The binder covers a patch of a bacterial glutathione peroxidase built almost entirely from loops, where a tryptophan, two phenylalanines and two leucines lie among glycines and polar side chains. All structures and effects on binding here are a prediction model's presumably sensible guesses, not measurements.

Target: MSNVHDFTVTALTGAPVDLSQYRGKVMLIVNTASKCGFTPQYKGLEALHQQFGERGLEVLGFPCNQFGGQEPGDADEIGAFCEKNYGVSFSLLEKIDVNGSDAEPLFKYLKHAAPGLLGSEAIKWNFTKFLIRKDGSVFKRYAPQTKPEELTTDIAQLLDE

Starting minibinder, 63 residues: NLEAELRRLERMLKYLDGVIVDILQQHADGEIDDVEFERRFDAAHARIQEVFARKKRVEAALQ

In silico complex, binder last:
């Protein structure tokens, strides 16, 4: 049975990222967009990175254009936007699909491991969040409207385990 | 006309993003139940897919 550590993803810069390097860390995995009503959540995600990064939290943002075309730019544009507007210093990955046959394998796994409302696996919108335990198992899925600061207690708990 | 249509479609997508955000927030606040949430969300999402597809066609025609 796989867990998050069995996956390799691609950084925004194009380099491969083997998630096994995060063994022993808590991961927060989020599909993101630059032109969404929830885009201000980048500020809260950065705050979590700053608050918990040295304690072992790794925040991974995956740009996604599937919801209303709200992430149309290329890697350079996405990186510049996030840094300029929100001071993002956590990891940004390559723009991906999260639903459908071409969905990123990591997200296919996450959706199956932690389904959403009424047992539906599909990601509904930008800024859906998955929190991952130190052993690579999925702890919880959070809806787009759940603000990053609402995850603080869960993150602290997982970091202490 | 195509450029004007593109701008109109972009404004519509921005409006519909607001509709999605509102539906999600109303559900989180308990103002609508799971069944009504699914109904409203699916309707808004389908509209977004329609407008986005039309926007892609207009963009291609402008190349």
């Amino acid at each position: 049975m796989s867990n998050v550590h069995d996956f390799t993803v691609t950084a925004l810069t194009g380099a491969p990222v083997d998630l096994s390097q995060y063994r022993g860390k808590v991961m927060l995995i989020v599909n993101t967009a630059s032109k969404c009503g929830f885009t201000p959540q980048y500020k809260g995600l950065e705050a979590l990175h700053q608050q918990f990064g040295e304690r072992g939290l790794e925040v991974l943002g995956f740009p996604c254009n599937q919801f209303g075309g709200q992430e149309p730019g290329d890697a350079d544009e996405i990186g510049a936007f996030c840094e300029k507007n929100y001071g993002v210093s956590f990891s940004l990955l390559e723009k991906i699909d999260v639903n459908g046959s071409d969905a990123e394998p990591l997200f296919k796994y996450l959706k199956h491991a932690a389904p959403g409302l009424l047992g539906s696996e599909a990601i509904k919108w930008n800024f859906t969040k998955f929190l991952i335990r130190k052993d690579g198992s999925v702890f919880k899925r959070y809806a787009p409207q759940t603000k990053p600061e609402e995850l603080t207690t869960d993150i602290a708990q997982l970091l202490d385990e | 006309n195509l450029e004007a249509e593109l701008r109109r479609l972009e404004r519509m997508l921005k409006y519909l993003d607001g509709v999605i955000v509102d539906i999600l927030q109303q559900h989180a606040d308990g103002e609508i139940d799971d069944v009504e949430f699914e109904r409203r969300f699916d309707a808004a999402h389908a509209r977004i897919q329609e407008v986005f597809a039309r926007k892609k066609r207009v963009e291609a025609a402008l190349q």

Two binder helices make the contacts. Each round mutates the baseline, meaning the best design so far.

## Round 1

What happens with D17L and F37Y? On the binder's first helix, Asp17 touches target Cys36 and hydrogen-bonds to Gln70 and the Gly37 backbone. On the second, Phe37 rests against target Leu117 and Lys124.

Predicted affinity decreases sharply, and no reliable pose emerges. Leucine cannot make aspartate's hydrogen bonds, though either mutation could be responsible.

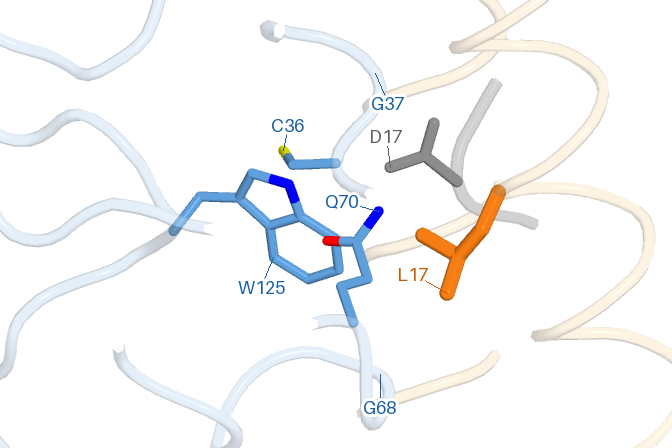
D17L, with the old side chain gray, the new one orange, and target residues including Cys36, Gly37 and Gln70 blue. Only one of the repeated predictions is pictured each time, with dashes for its possible hydrogen bonds; the text follows the consensus of the predictions, so the two can differ.

## Round 2

How does L24F fare? Leu24, on the first helix, sits against target Phe38, Trp125, Pro144 and Gln145, and its backbone hydrogen-bonds to Gln145.

Predicted affinity increases greatly, and L24F enters the baseline. Phe24 keeps the same partners, while binder Asp34 gains target Leu118 and binder Phe41 gains target Trp125. The larger ring probably fills this partly aromatic site more completely.

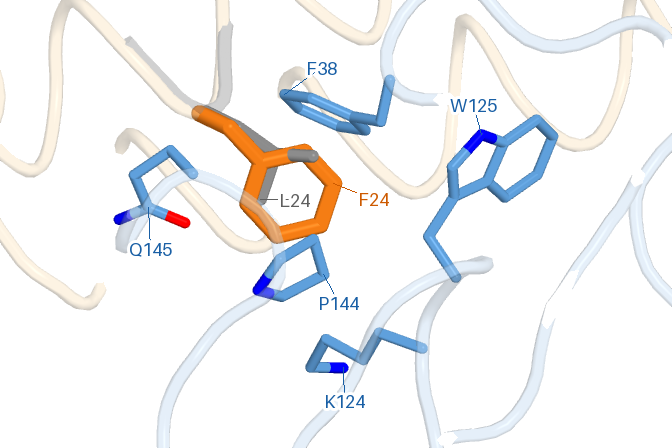
L24F among target Phe38, Trp125, Pro144 and Gln145.

## Round 3

What follows from F24Q and D34V? Phe24 occupies that aromatic site, and Asp34, on the second helix, touches target Leu117 and Leu118.

The pair is predicted to be very damaging, leaving the binder's placement uncertain. Polar glutamine may replace the ring poorly, but its effect cannot be separated from valine's.

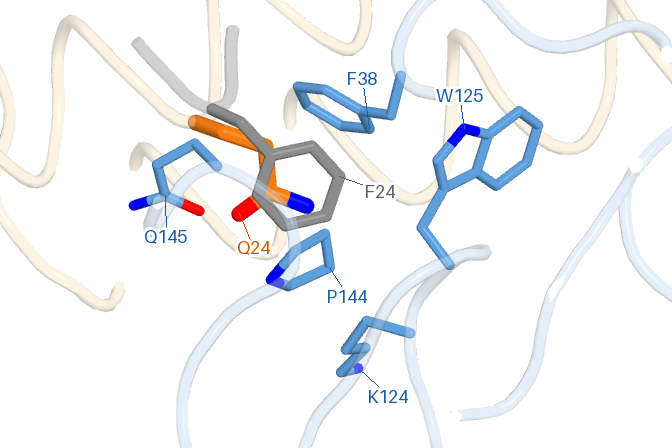
F24Q beside target Phe38, Trp125 and Pro144.

## Round 4

What does R54Q do? Arg54, on the second helix, has no lasting contact with the target.

The variant scores level with the baseline and is not kept. Glutamine finds no partner either, which probably explains the indifference.

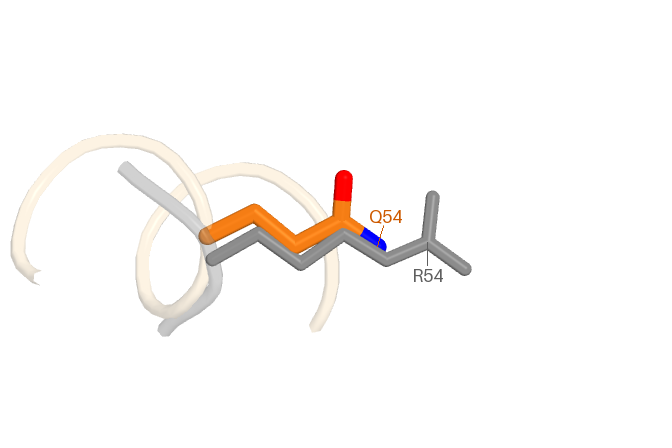
R54Q, with no target residue near enough to draw.

## Round 5

And F24W with E38R? Phe24 lies against target Phe38 and Trp125, while second-helix Glu38 touches target Leu117 and Leu118 and forms a salt bridge with Lys124.

Together they are predicted to destabilize the complex severely, and no dependable arrangement is found. Arginine may repel the lysine, tryptophan may be too bulky, or both.

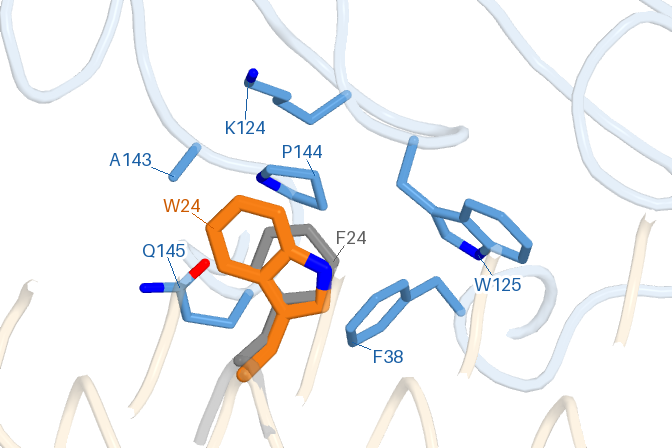
F24W near target Phe38, Trp125 and Gln145.

## Round 6

What comes of D17T, A28T and D34T? Asp17 hydrogen-bonds to target Gly37 and Gln70, first-helix Ala28 touches target Gln145, and Asp34 meets the target's leucine pair.

This design scores far below the baseline and has no clear pose. Threonine's branched side chain suits helices poorly and may not reproduce Asp17's bonds, but no single mutation can be blamed.

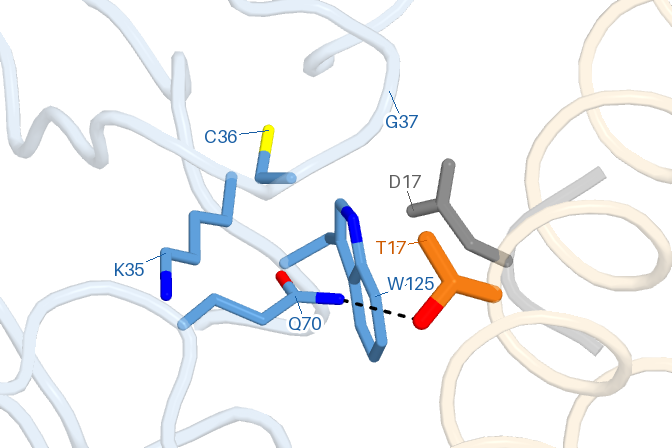
D17T beside target Cys36, Gly37 and Gln70.

## Round 7

How do F37L and I48Y affect the second helix's contacts? Phe37 leans on target Leu117 and Lys124, and Ile48 on target Trp125.

The pair is predicted to be tolerated, and the baseline stands. Leu37 keeps only Leu117, while Tyr48 trades Trp125 for hydrogen bonds to target Gln70 and the Gly68 backbone. Among other shifts, binder His45 meets Trp125, and binder His27 replaces Phe24 in hydrogen-bonding to target Gln145. Gains and losses may cancel.

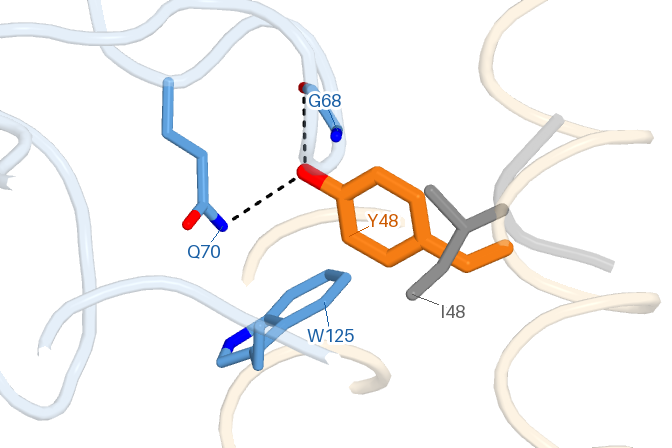
I48Y with target Gly68, Gln70 and Trp125.

## Round 8

What if I20S, F24V and A28G shrink three first-helix side chains? Ile20 and Phe24 both touch target Trp125, and Ala28 touches target Gln145.

A large decrease in predicted affinity follows, with no trustworthy pose. Lost hydrophobic surface and a helix loosened by glycine are both plausible causes.

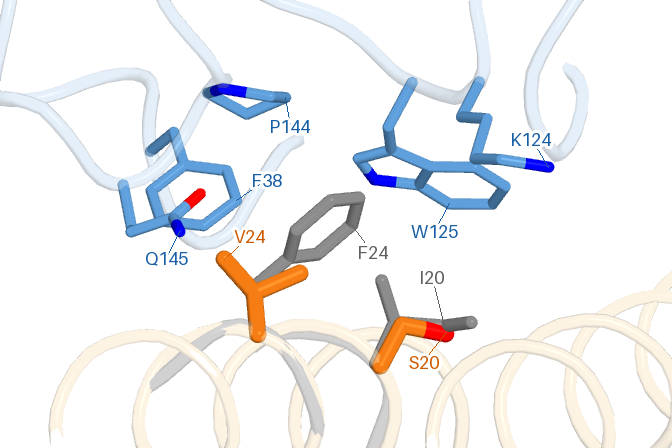
F24V and I20S, overlaid on the earlier design's pose, near target Phe38 and Trp125.

## Round 9

Does F41W make a difference? Phe41, on the second helix, contacts target Lys124 and Trp125.

Predicted affinity is essentially unchanged, so Phe41 stays. Tryptophan still touches Lys124 and adds a hydrogen bond to its backbone but loses Trp125, apparently an even exchange.

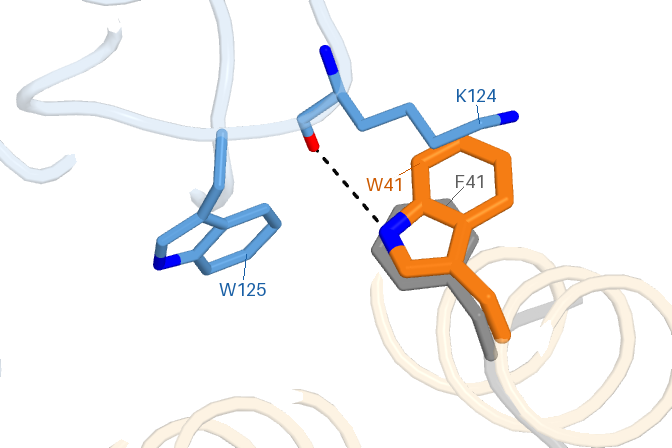
F41W against target Lys124 and Trp125.

## Round 10

Where do H45F, F52Y and R54Q lead? Along the second helix, His45 only grazes target Trp125, Phe52 touches target Gly69, and Arg54 has no regular partner.

The trio is predicted to stabilize the complex and joins the baseline. Phe45 nestles against target Phe67 and Trp125, Tyr52 covers target Gly68 and Gly69, and Gln54 stays unengaged. Since R54Q alone is neutral, the added aromatic packing probably matters most, though neither ring is tested separately.

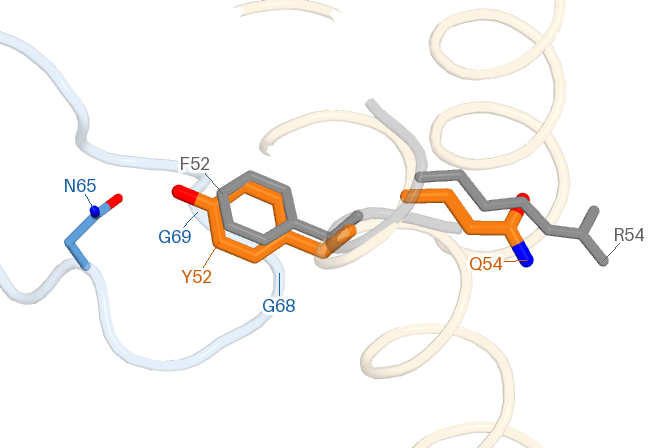
F52Y and R54Q, with target Asn65, Gly68 and Gly69.

## Round 11

What about G18E, I20M and E38D? First-helix Gly18 has no persistent contact, Ile20 touches target Trp125, and Glu38 meets target Leu118 and pairs with Lys124.

The variant scores below the baseline. Glu18 finds no partner, while Met20 and Asp38 preserve the old interactions, so the contacts do not explain the decline.

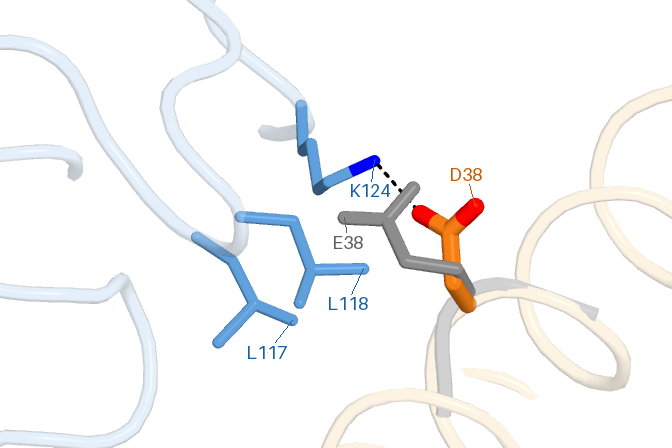
E38D near target Leu117, Leu118 and Lys124.

## Round 12

How does F41W behave with Phe45 now a helical turn away? Phe41 still touches target Lys124 and Trp125.

It again scores about even and is left out. As before, a bond to the Lys124 backbone seems to offset the lost Trp125 contact.

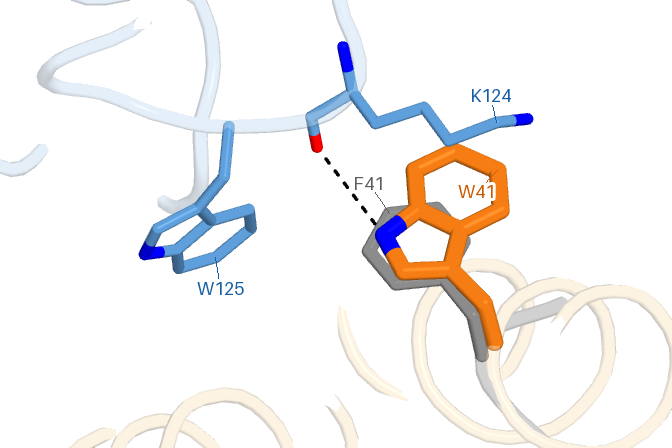
F41W alongside target Lys124 and Trp125.

## Round 13

What is the effect of D17Q alone? Asp17 touches target Cys36 and hydrogen-bonds to Gly37 and Gln70.

Predicted affinity decreases steeply. Gln17 keeps Cys36 and bonds to the target backbone at Lys35 and Gly37, but loses Gln70. This suggests that the loops need aspartate's short reach or negative charge, beyond a general ability to hydrogen-bond.

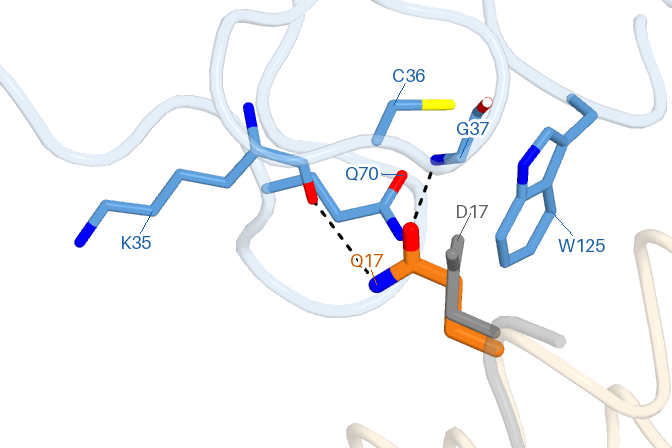
D17Q among target Lys35, Cys36, Gly37 and Gln70.

## Round 14

Does Q49M change anything? Gln49, on the second helix, makes no consistent target contact.

Methionine is predicted to be tolerated but is not adopted. It merely brushes target Gln66 and Gly68, probably too lightly to matter.

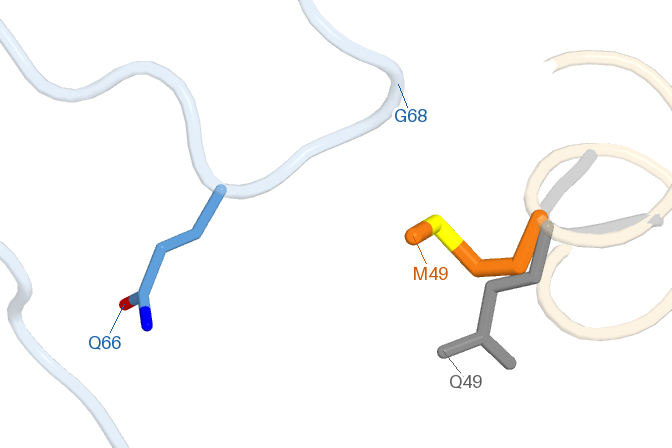
Q49M near target Gln66 and Gly68.

## Round 15

How do D17S and F37L combine? Asp17 engages target Cys36, Gly37 and Gln70, and Phe37 meets target Leu117 and Lys124.

The result scores far below the baseline. Ser17 retains only the Gln70 bond, and Leu37 only Leu117. Because F37L is tolerated alongside I48Y, and every variant lacking Asp17 fares badly, serine is the likelier cause.

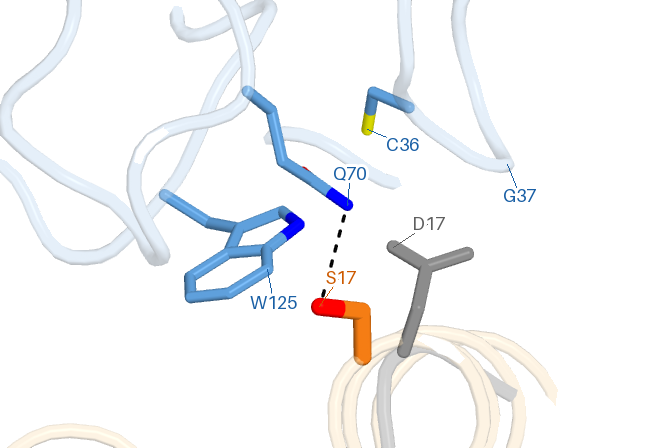
D17S beside target Cys36, Gly37 and Gln70.

## Round 16

What happens when I20Y and V21L enlarge two first-helix neighbors? Ile20 touches target Trp125, and Val21 lies against target Gly37 and Phe38.

They are predicted to destabilize the complex strongly. Both keep their partners, but binder Asp17, Ala28 and Phe37 lose contact with target Cys36, Gln145 and Lys124, respectively. The extra bulk may wedge the surfaces apart.

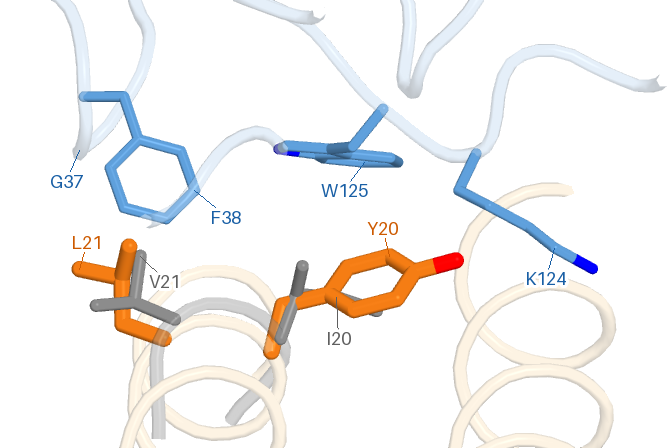
V21L and I20Y with target Gly37, Phe38 and Trp125.

## Round 17

What do Q25D and I48M do together? First-helix Gln25 has no stable partner, and Ile48 touches target Trp125.

The pair is predicted to be advantageous and is carried forward. Asp25 skims target Phe38 and Gln145, while Met48 reaches target Gly68 without giving up Trp125. Binder His27 and Gln49 gain hydrogen bonds to Gln145 and the Gly68 backbone, respectively. Flexible methionine may help seat the helices, although either mutation could contribute.

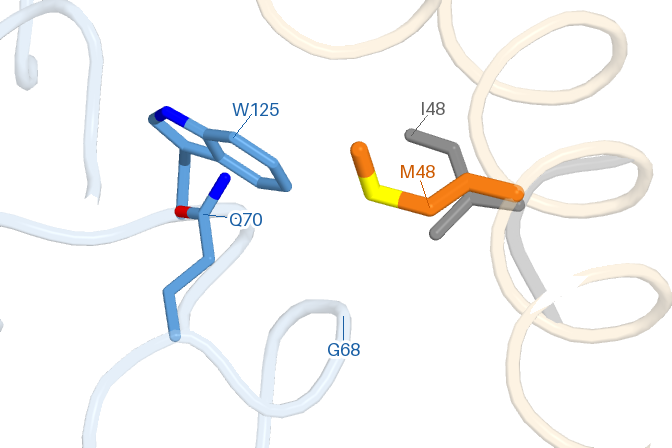
I48M with target Gly68, Gln70 and Trp125.

## Round 18

How do I20M and F45M fare? Ile20 and Phe45 both contact target Trp125, and Phe45 also meets target Phe67.

Predicted affinity decreases greatly. Both methionines touch Trp125, but the Phe67 contact disappears, as do the new hydrogen bonds from binder His27 and Gln49. Losing the ring may matter, though I20M also appears in the unfavorable round 11.

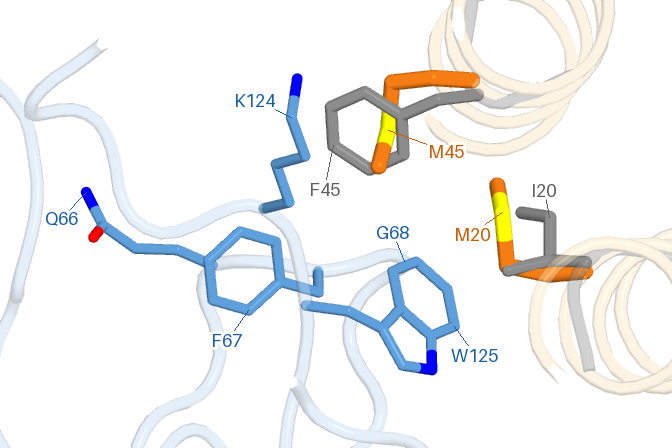
F45M and I20M near target Phe67 and Trp125.

## The resulting design

The best design comes from round 17. It carries L24F, Q25D, H45F, I48M, F52Y and R54Q, scores far above the start, and has a confidently predicted interface.

Final sequence: NLEAELRRLERMLKYLDGVIVDIFDQHADGEIDDVEFERRFDAAFARMQEVYAQKKRVEAALQ

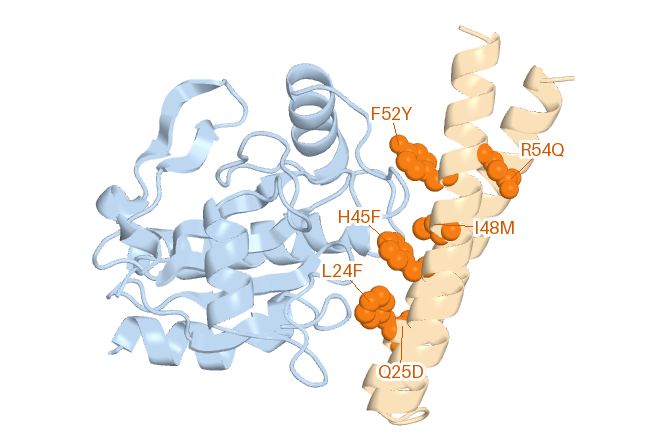
The final complex, with the target pale blue, the binder pale orange, and side chains that differ from the start as orange spheres.

## What does this target want from a binder?

The predictions most clearly favor aspartate at binder position 17, bonded to target Gly37 and Gln70, and phenylalanine at 24, against target Phe38, Trp125 and Pro144. Single mutations support both choices.

Combined mutations suggest surrounding target Trp125 with the binder's hydrophobic Ile20, Phe45 and Met48, covering target Gly68 and Gly69 with binder Tyr52, and keeping binder Glu38 opposite target Lys124. Binder position 41 accepts phenylalanine or tryptophan, and positions 49 and 54 tolerate the substitutions tried.

The predictions argue against replacing Asp17. Less certainly, they also disfavor exchanging Phe24 or Phe45, enlarging positions 20 and 21 together, and placing a positive charge at 38.